# Mutating a minibinder against an Armatimonas Uma2 family endonuclease

A tryptophan sits in an exposed strand of the target, a Uma2 family endonuclease from Armatimonas (possibly one domain of it). The starting design, a 67-residue minibinder, paired backbone to backbone with that strand and laid a helix across the neighboring surface. All structures and binding changes here were computed by a model that scores predicted interfaces, and none were measured.

Target sequence: MEARQKVSPQEYLAWENSHECRSEYRDGEILAMAGASAPHNRIVANLLGELHQPLKGKPCDVYPSDLKTRVTATRYTYPDVIIVCGEPLFDSEASDVLTNPTVVFEVLSPSTEAADRGEKFSAYQQCESLQEYVLIAQDKVSVERYTRQESGLWLYERLAKREDTLTLSSVSASLSLDEIYYRVSV

Starting binder: QEPRVYPLPEEQVDAAVEADPDLLETIERLAAYGFEPELGFEDRNGNGEYDPDVDRLILLIRPPRPR

Computed backbone of the complex, before any changes:
Amino acid sequence: MEARQKVSPQEYLAWENSHECRSEYRDGEILAMAGASAPHNRIVANLLGELHQPLKGKPCDVYPSDLKTRVTATRYTYPDVIIVCGEPLFDSEASDVLTNPTVVFEVLSPSTEAADRGEKFSAYQQCESLQEYVLIAQDKVSVERYTRQESGLWLYERLAKREDTLTLSSVSASLSLDEIYYRVSV
Amino acid sequence: QEPRVYPLPEEQVDAAVEADPDLLETIERLAAYGFEPELGFEDRNGNGEYDPDVDRLILLIRPPRPR
């Protein structure tokens, strides 16, 4: 039987600062991160490329996969792509840990899909700055978007055609699924 | 301005789910994760009633209850 002790958020942050590998954190557990596939990386590159120019001159910036994000006091992630509107805010006890994402994109993989659809989404619902949570399949044309409403409910929508347009109303930008899946074999 | 969203009337739920297997799959998946999705519609013409030619079906997902 493997002995396991819960790790505080402060212990996690200190531990990761002393190690070369990135890790996520959930409720006392340090979570290993798997490497990303070529299709996963292509989708991330497409998102970054297509979002850069439309956001130029707006009060929003896009970030790649290396920006650790504190989603709740007990959940830390590395989202695949982040958009932050307004001033980016950082954790007072750890440098470069974002606390106020506006839009988060996760590219689904077999090892992460259950978490992205379940407990991660539950944690993101508690992140008050987050307006849109977007899940992108890498094995078929499918983009799912959860949008925060003023009532506190979340509105779910699935886009499944290359000609469909993902309109990110919170940042006044849009891109077609054909752009997201550019040169991705699906 | 945020679109007006209403729950789908109970008598229309079964037909909507039967007509859209992807919607049913999504509802079942969300329920399996412990969410309680509610089928609704986005009222695009402002009449407060579901109009399948104009309005779009959506899922409403409640945040966790406060402790």

Each mutant was made from, and compared with, the best design so far. Mutated positions always belong to the binder.

## L23V/Y33E

Both positions lay in the binder's second helix. L23 had no steady contact, while Y33 rested on target R117 and G118. The pair was computed to be favorable and was carried forward.

The pose shifted, with V23 grazing target Y156 and E33 lying against target G118, E119 and S122. Binder D20 and D22 gained salt bridges to target R158 and R117, respectively. Better charge pairing may explain the gain, but neither mutation can be credited alone.

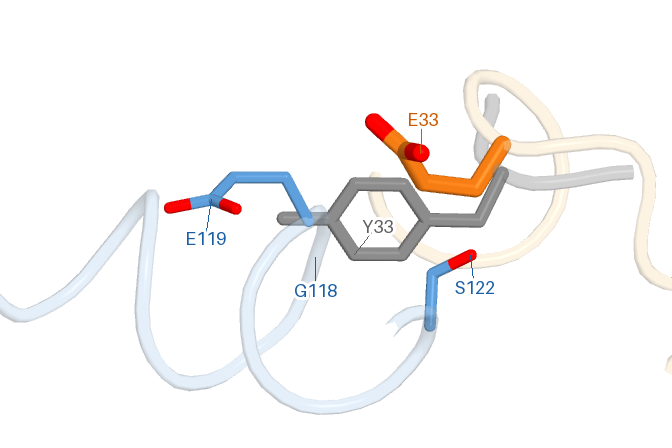
Y33E near target G118, E119 and S122, with the old binder laid onto the new pose (old side chain gray, new orange, target residues blue). The close-ups each come from a single predicted structure, whose polar contacts are dashed; a bond that most other predictions lack is treated as absent in the text.

## V23R/I58K

V23 grazed target Y156, and I58, in the binder's second strand, packed against target L155. This mutant was inferior by the score and was dropped.

K58 kept the L155 contact and paired with target E157, while R23 found no steady partner. The pose moved again, undoing the salt bridges just gained by D20 and D22, which probably outweighed the new one.

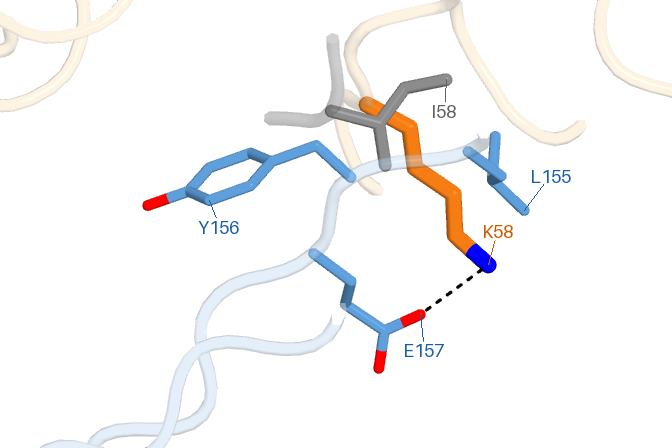
I58K beside target L155, Y156 and E157.

## E33D/P63R

E33 lay on the target helix at G118, E119 and S122. P63, in the binder's tail, brushed target Q125 and G152 through W154. The change was predicted to be very harmful and was discarded.

The complex could not be modelled with confidence, so no new contacts could be read. A shorter side chain at 33 or the loss of proline's rigidity might have been responsible.

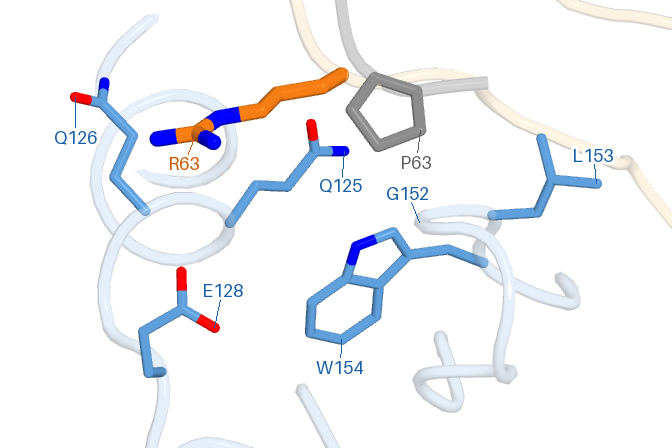
P63R with target Q125 and G152 through W154.

## D20E/R29K

Binder loop residue D20 formed a salt bridge with target R158, and helical R29 leaned on target A114 and R117. Together the mutations were computed to be strongly unfavorable, and neither was kept.

Neither new side chain held a steady contact, and binder D22 lost its bridge to target R117. Both charges were conserved, suggesting that side-chain length and shape mattered at one or both positions.

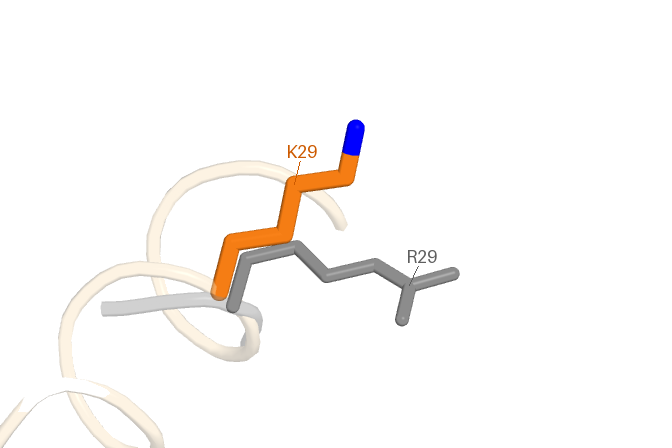
R29K, with the old binder laid onto the new pose and no target residue close enough to draw.

## L60E

L60, in the pairing strand, made only glancing contact with target W154 and L155. Glutamate here was predicted to be helpful, and this became the best design so far.

E60 packed against target L155, as did binder V5, and binder I58 reached target E157. With no new salt bridge, the benefit more likely came from snugger strand packing than from charge.

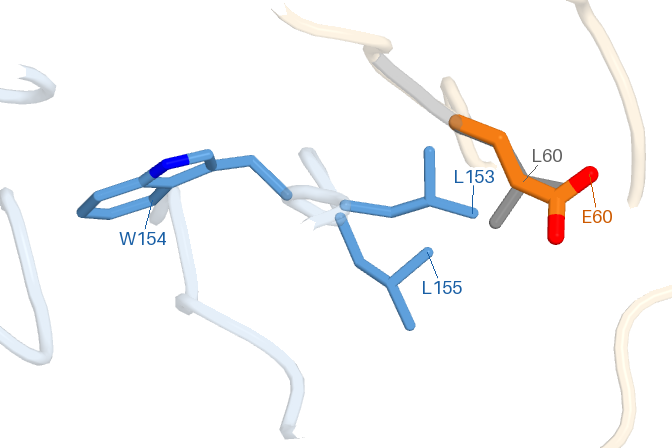
L60E alongside target L153, W154 and L155.

## I61M/R62G

I61 nestled among target F121, Y146 and W154 and hydrogen-bonded to the W154 backbone. R62, just past the strand, lay on target L153. The mutant was expected to hurt binding badly and was set aside.

M61 retained the backbone bond but packed only on Y146, and G62 hardly reached L153. Poorer filling of the aromatic patch and a floppier backbone are both plausible causes.

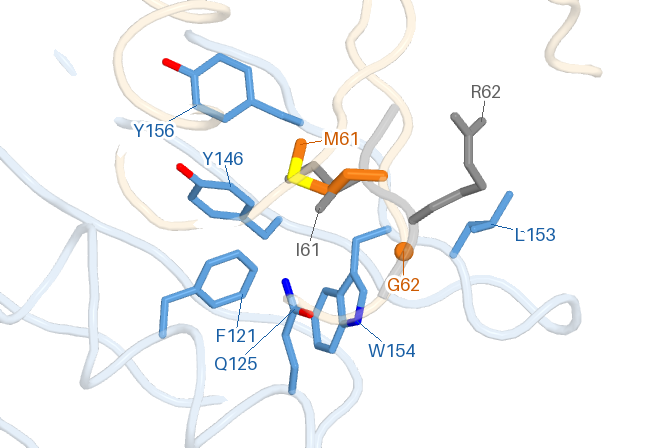
I61M/R62G near target F121, Y146, L153 and W154.

## R56N

R56, in the second strand, touched target L159 and formed salt bridges with target E157 and D164. Asparagine was predicted to be harmless but no better, so arginine stayed.

N56 hydrogen-bonded to E157, and binder R44 took over the charge pairing with that residue, perhaps compensating for the loss.

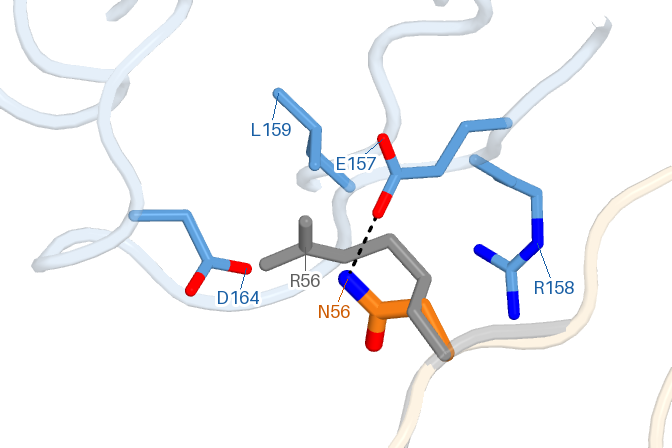
R56N facing target E157, L159 and D164.

## E2D/L8A

E2, near the binder's N terminus, touched target Q149 and hydrogen-bonded to the backbone of target E150 and S151. Loop residue L8 had no steady contact. The combination was computed to be unfavorable and was rejected.

D2 only skimmed Q149, and A8 stayed off the interface. The cost could reflect the lost hydrogen bonds or weaker packing within the binder.

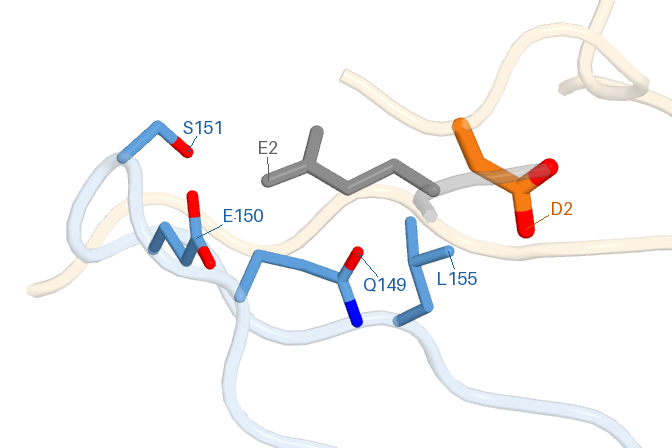
E2D by target Q149, E150 and S151.

## R29A

R29 lay against target A114 and R117. Trimming it to alanine was expected to help, and the mutation was carried forward.

A29 still touched R117, and binder E25 gained a salt bridge to it. Removing a long, positive side chain from beside a target arginine probably eased crowding and repulsion. The earlier lysine would have relieved neither.

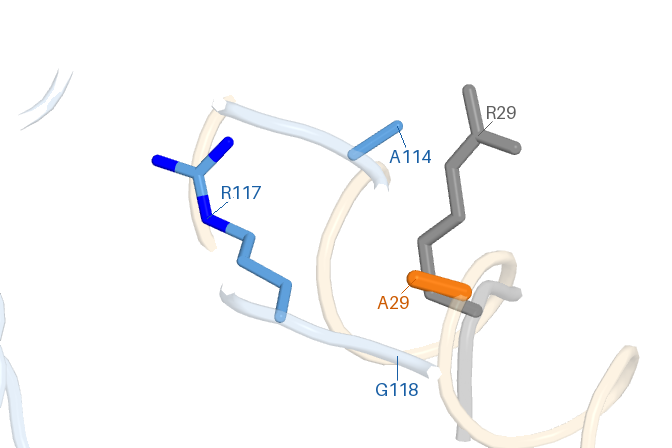
R29A against target A114, R117 and G118.

## E25R

Helical E25 paired with target R117 but sat near the like-charged target E113. Reversing its charge left the score essentially level, and E25 was retained.

R25 paired with E113 while approaching target R117 and K140. On this mixed surface, either charge apparently met both attraction and repulsion.

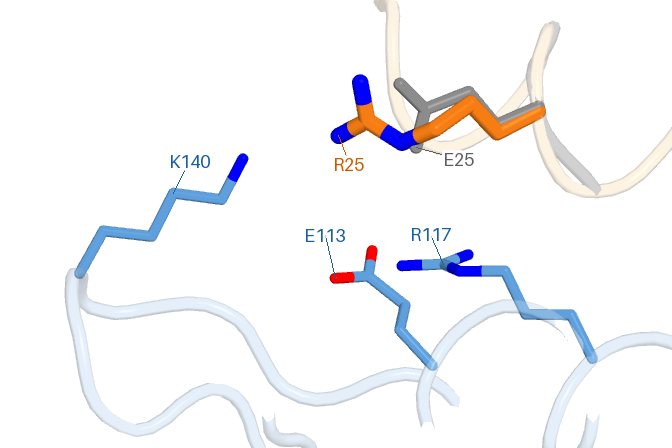
E25R among target E113, R117 and K140.

## E33Q/L59A

E33 covered target G118, E119 and S122. Strand residue L59 packed on target Y156 and hydrogen-bonded to its backbone. By the score this mutant was far inferior, and it went no further.

Both new residues kept the same partners, so the contacts do not explain the drop. Alanine may have buried less of Y156 or weakened the binder's core, but a cost from E33Q cannot be excluded.

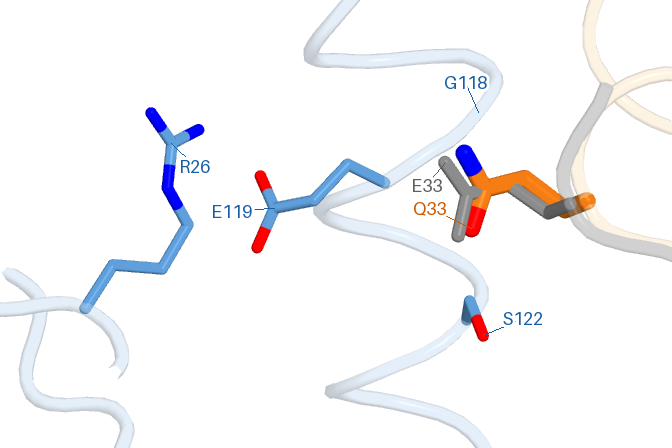
E33Q next to target G118, E119 and S122.

## R65P

R65, in the binder's tail, had no steady hold on the target. Proline was computed to be neutral and was not adopted. It made no lasting contact either, which probably explains the indifference.

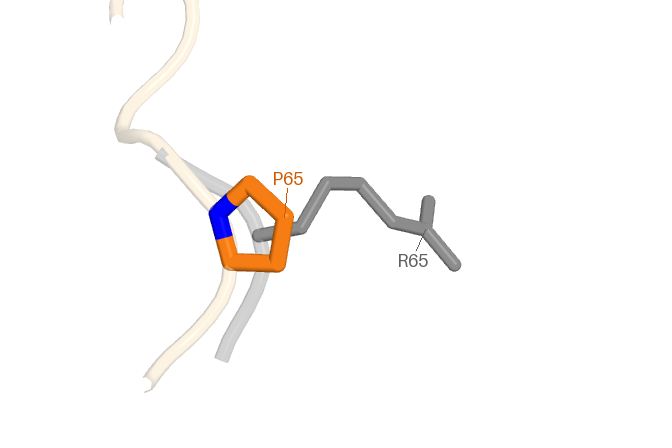
R65P, with no target residue near enough to be drawn.

## I58V

I58 packed against target L155. Shortening it was expected neither to help nor to hurt, and isoleucine remained.

V58 gave up that contact and only brushed target Y156. Binder E60 also covered L155, which may have made the extra carbon dispensable.

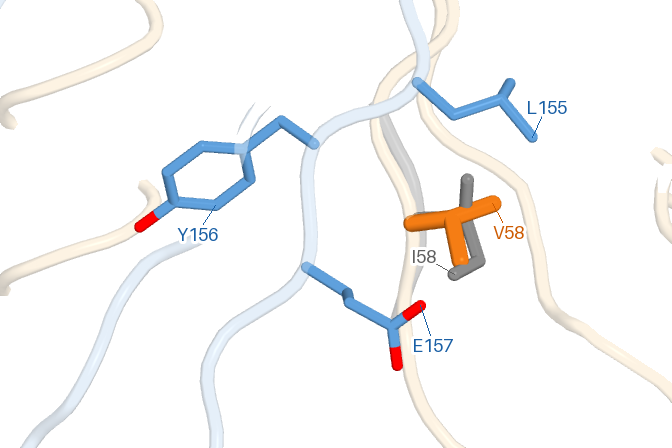
I58V near target L155, Y156 and E157.

## A29S/E60V

A29 touched target R117, and E60 lay on target L155. The double mutant scored about even with the best design so far, which stood.

S29 kept its contact, while V60 packed on both L153 and L155 of the target. This suggested that position 60 depended more on fit than on a negative charge.

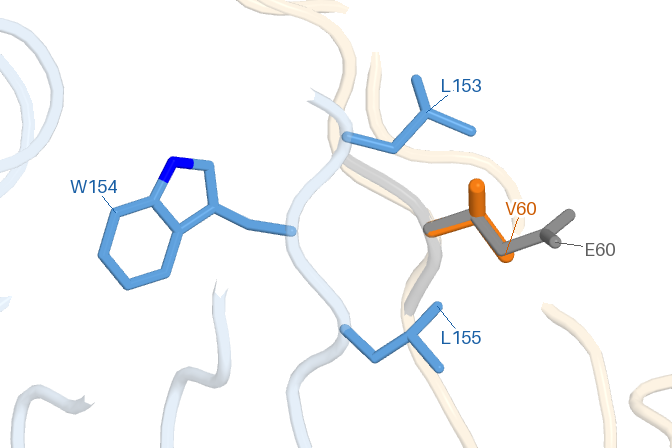
E60V beside target L153, W154 and L155.

## E2D

In the best design so far, E2 touched target Q149 near the like-charged target E150. Alone, aspartate was predicted to be harmless, without a gain worth keeping.

D2 still packed on Q149. This pointed toward L8A as the cause of the earlier loss, although the background had changed and E2 no longer made its backbone hydrogen bonds.

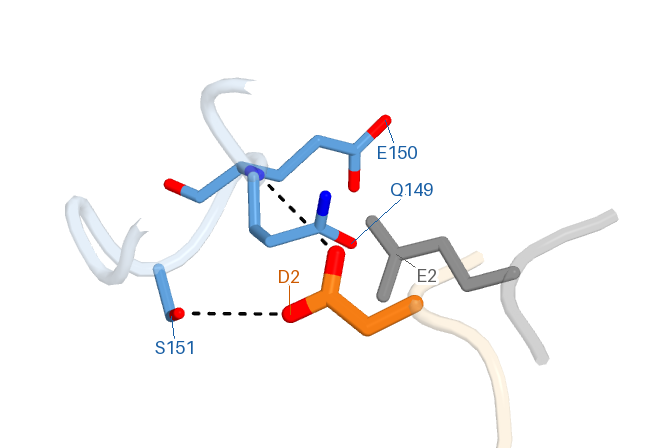
E2D with target Q149, E150 and S151.

## D22E

D22, early in the second helix, bridged to target R117, K140 and R158 while lying near target E113 and E144. The longer acid made little computed difference and was not kept.

E22 held K140 and R158 but lost R117. It also escaped the nearby acids, so the effects may have cancelled.

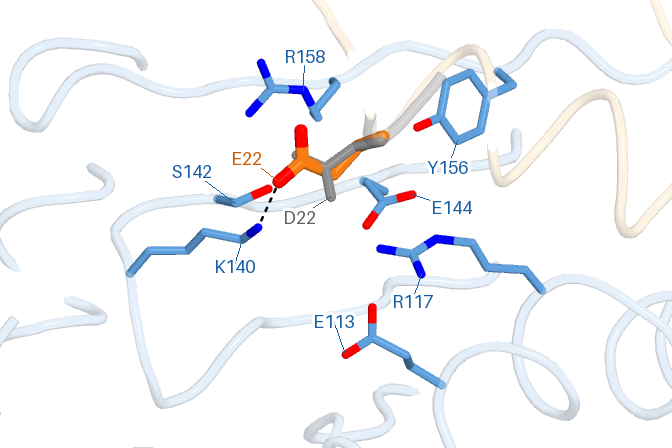
D22E among target E113, R117, K140, E144 and R158.

## A29S

A29 rested on target R117. Serine alone was predicted to be neutral, so alanine stayed.

S29 made the same contact, consistent with a position suited to small, uncharged residues. E60V had therefore probably been near neutral as well.

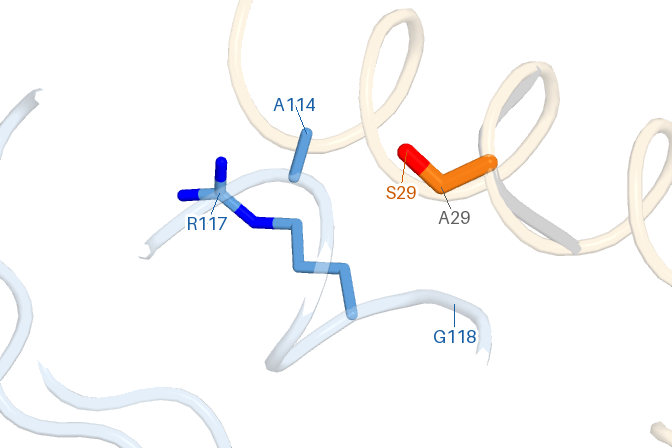
A29S by target A114, R117 and G118.

## The final design

The best design overall carried L23V/R29A/Y33E/L60E. It was far superior to the start by the score, and its interface was predicted with confidence.

Final binder: QEPRVYPLPEEQVDAAVEADPDVLETIEALAAEGFEPELGFEDRNGNGEYDPDVDRLILEIRPPRPR

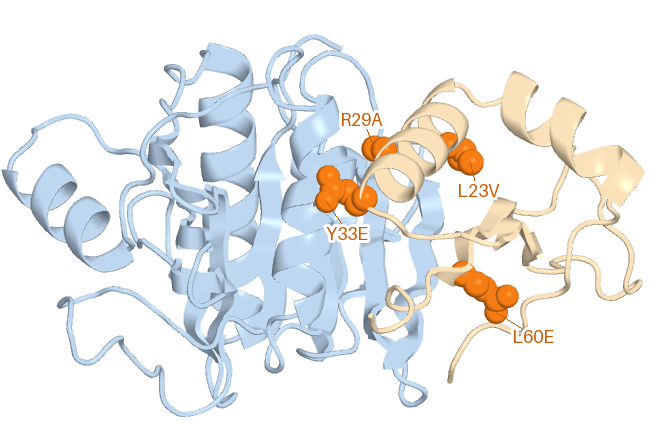
The final complex, with the target pale blue, the binder pale orange and side chains that differ from the start as orange spheres.

## What this target wants from a binder

The predictions favored a strand whose backbone paired with target W154 and Y156. Along it, binder I61 filled the patch formed by target F121, Y146 and W154, L59 covered Y156, and R62 lay on L153. Position 60 did well with glutamate or valine packed on target L155.

On the helix side, the predictions favored acids at binder 20 and 22, facing the basic patch of target R117, K140 and R158, and a small, uncharged residue at 29. Binder T26 hydrogen-bonded to target R117, E144 and Y156, while L30 and F35 covered target F121, though none of these was varied. Glutamate at 33 lay along the target helix, but its contribution was never isolated.

The predictions argued against a long, positive side chain beside target R117, and against gaining a salt bridge at the expense of the pose. The largest computed losses came from paired changes at 33/63, 20/29, 61/62 and 33/59, so those positions call for caution even with conservative substitutions. Binder positions 2, 25, 56, 58 and 65 tolerated the single changes tried.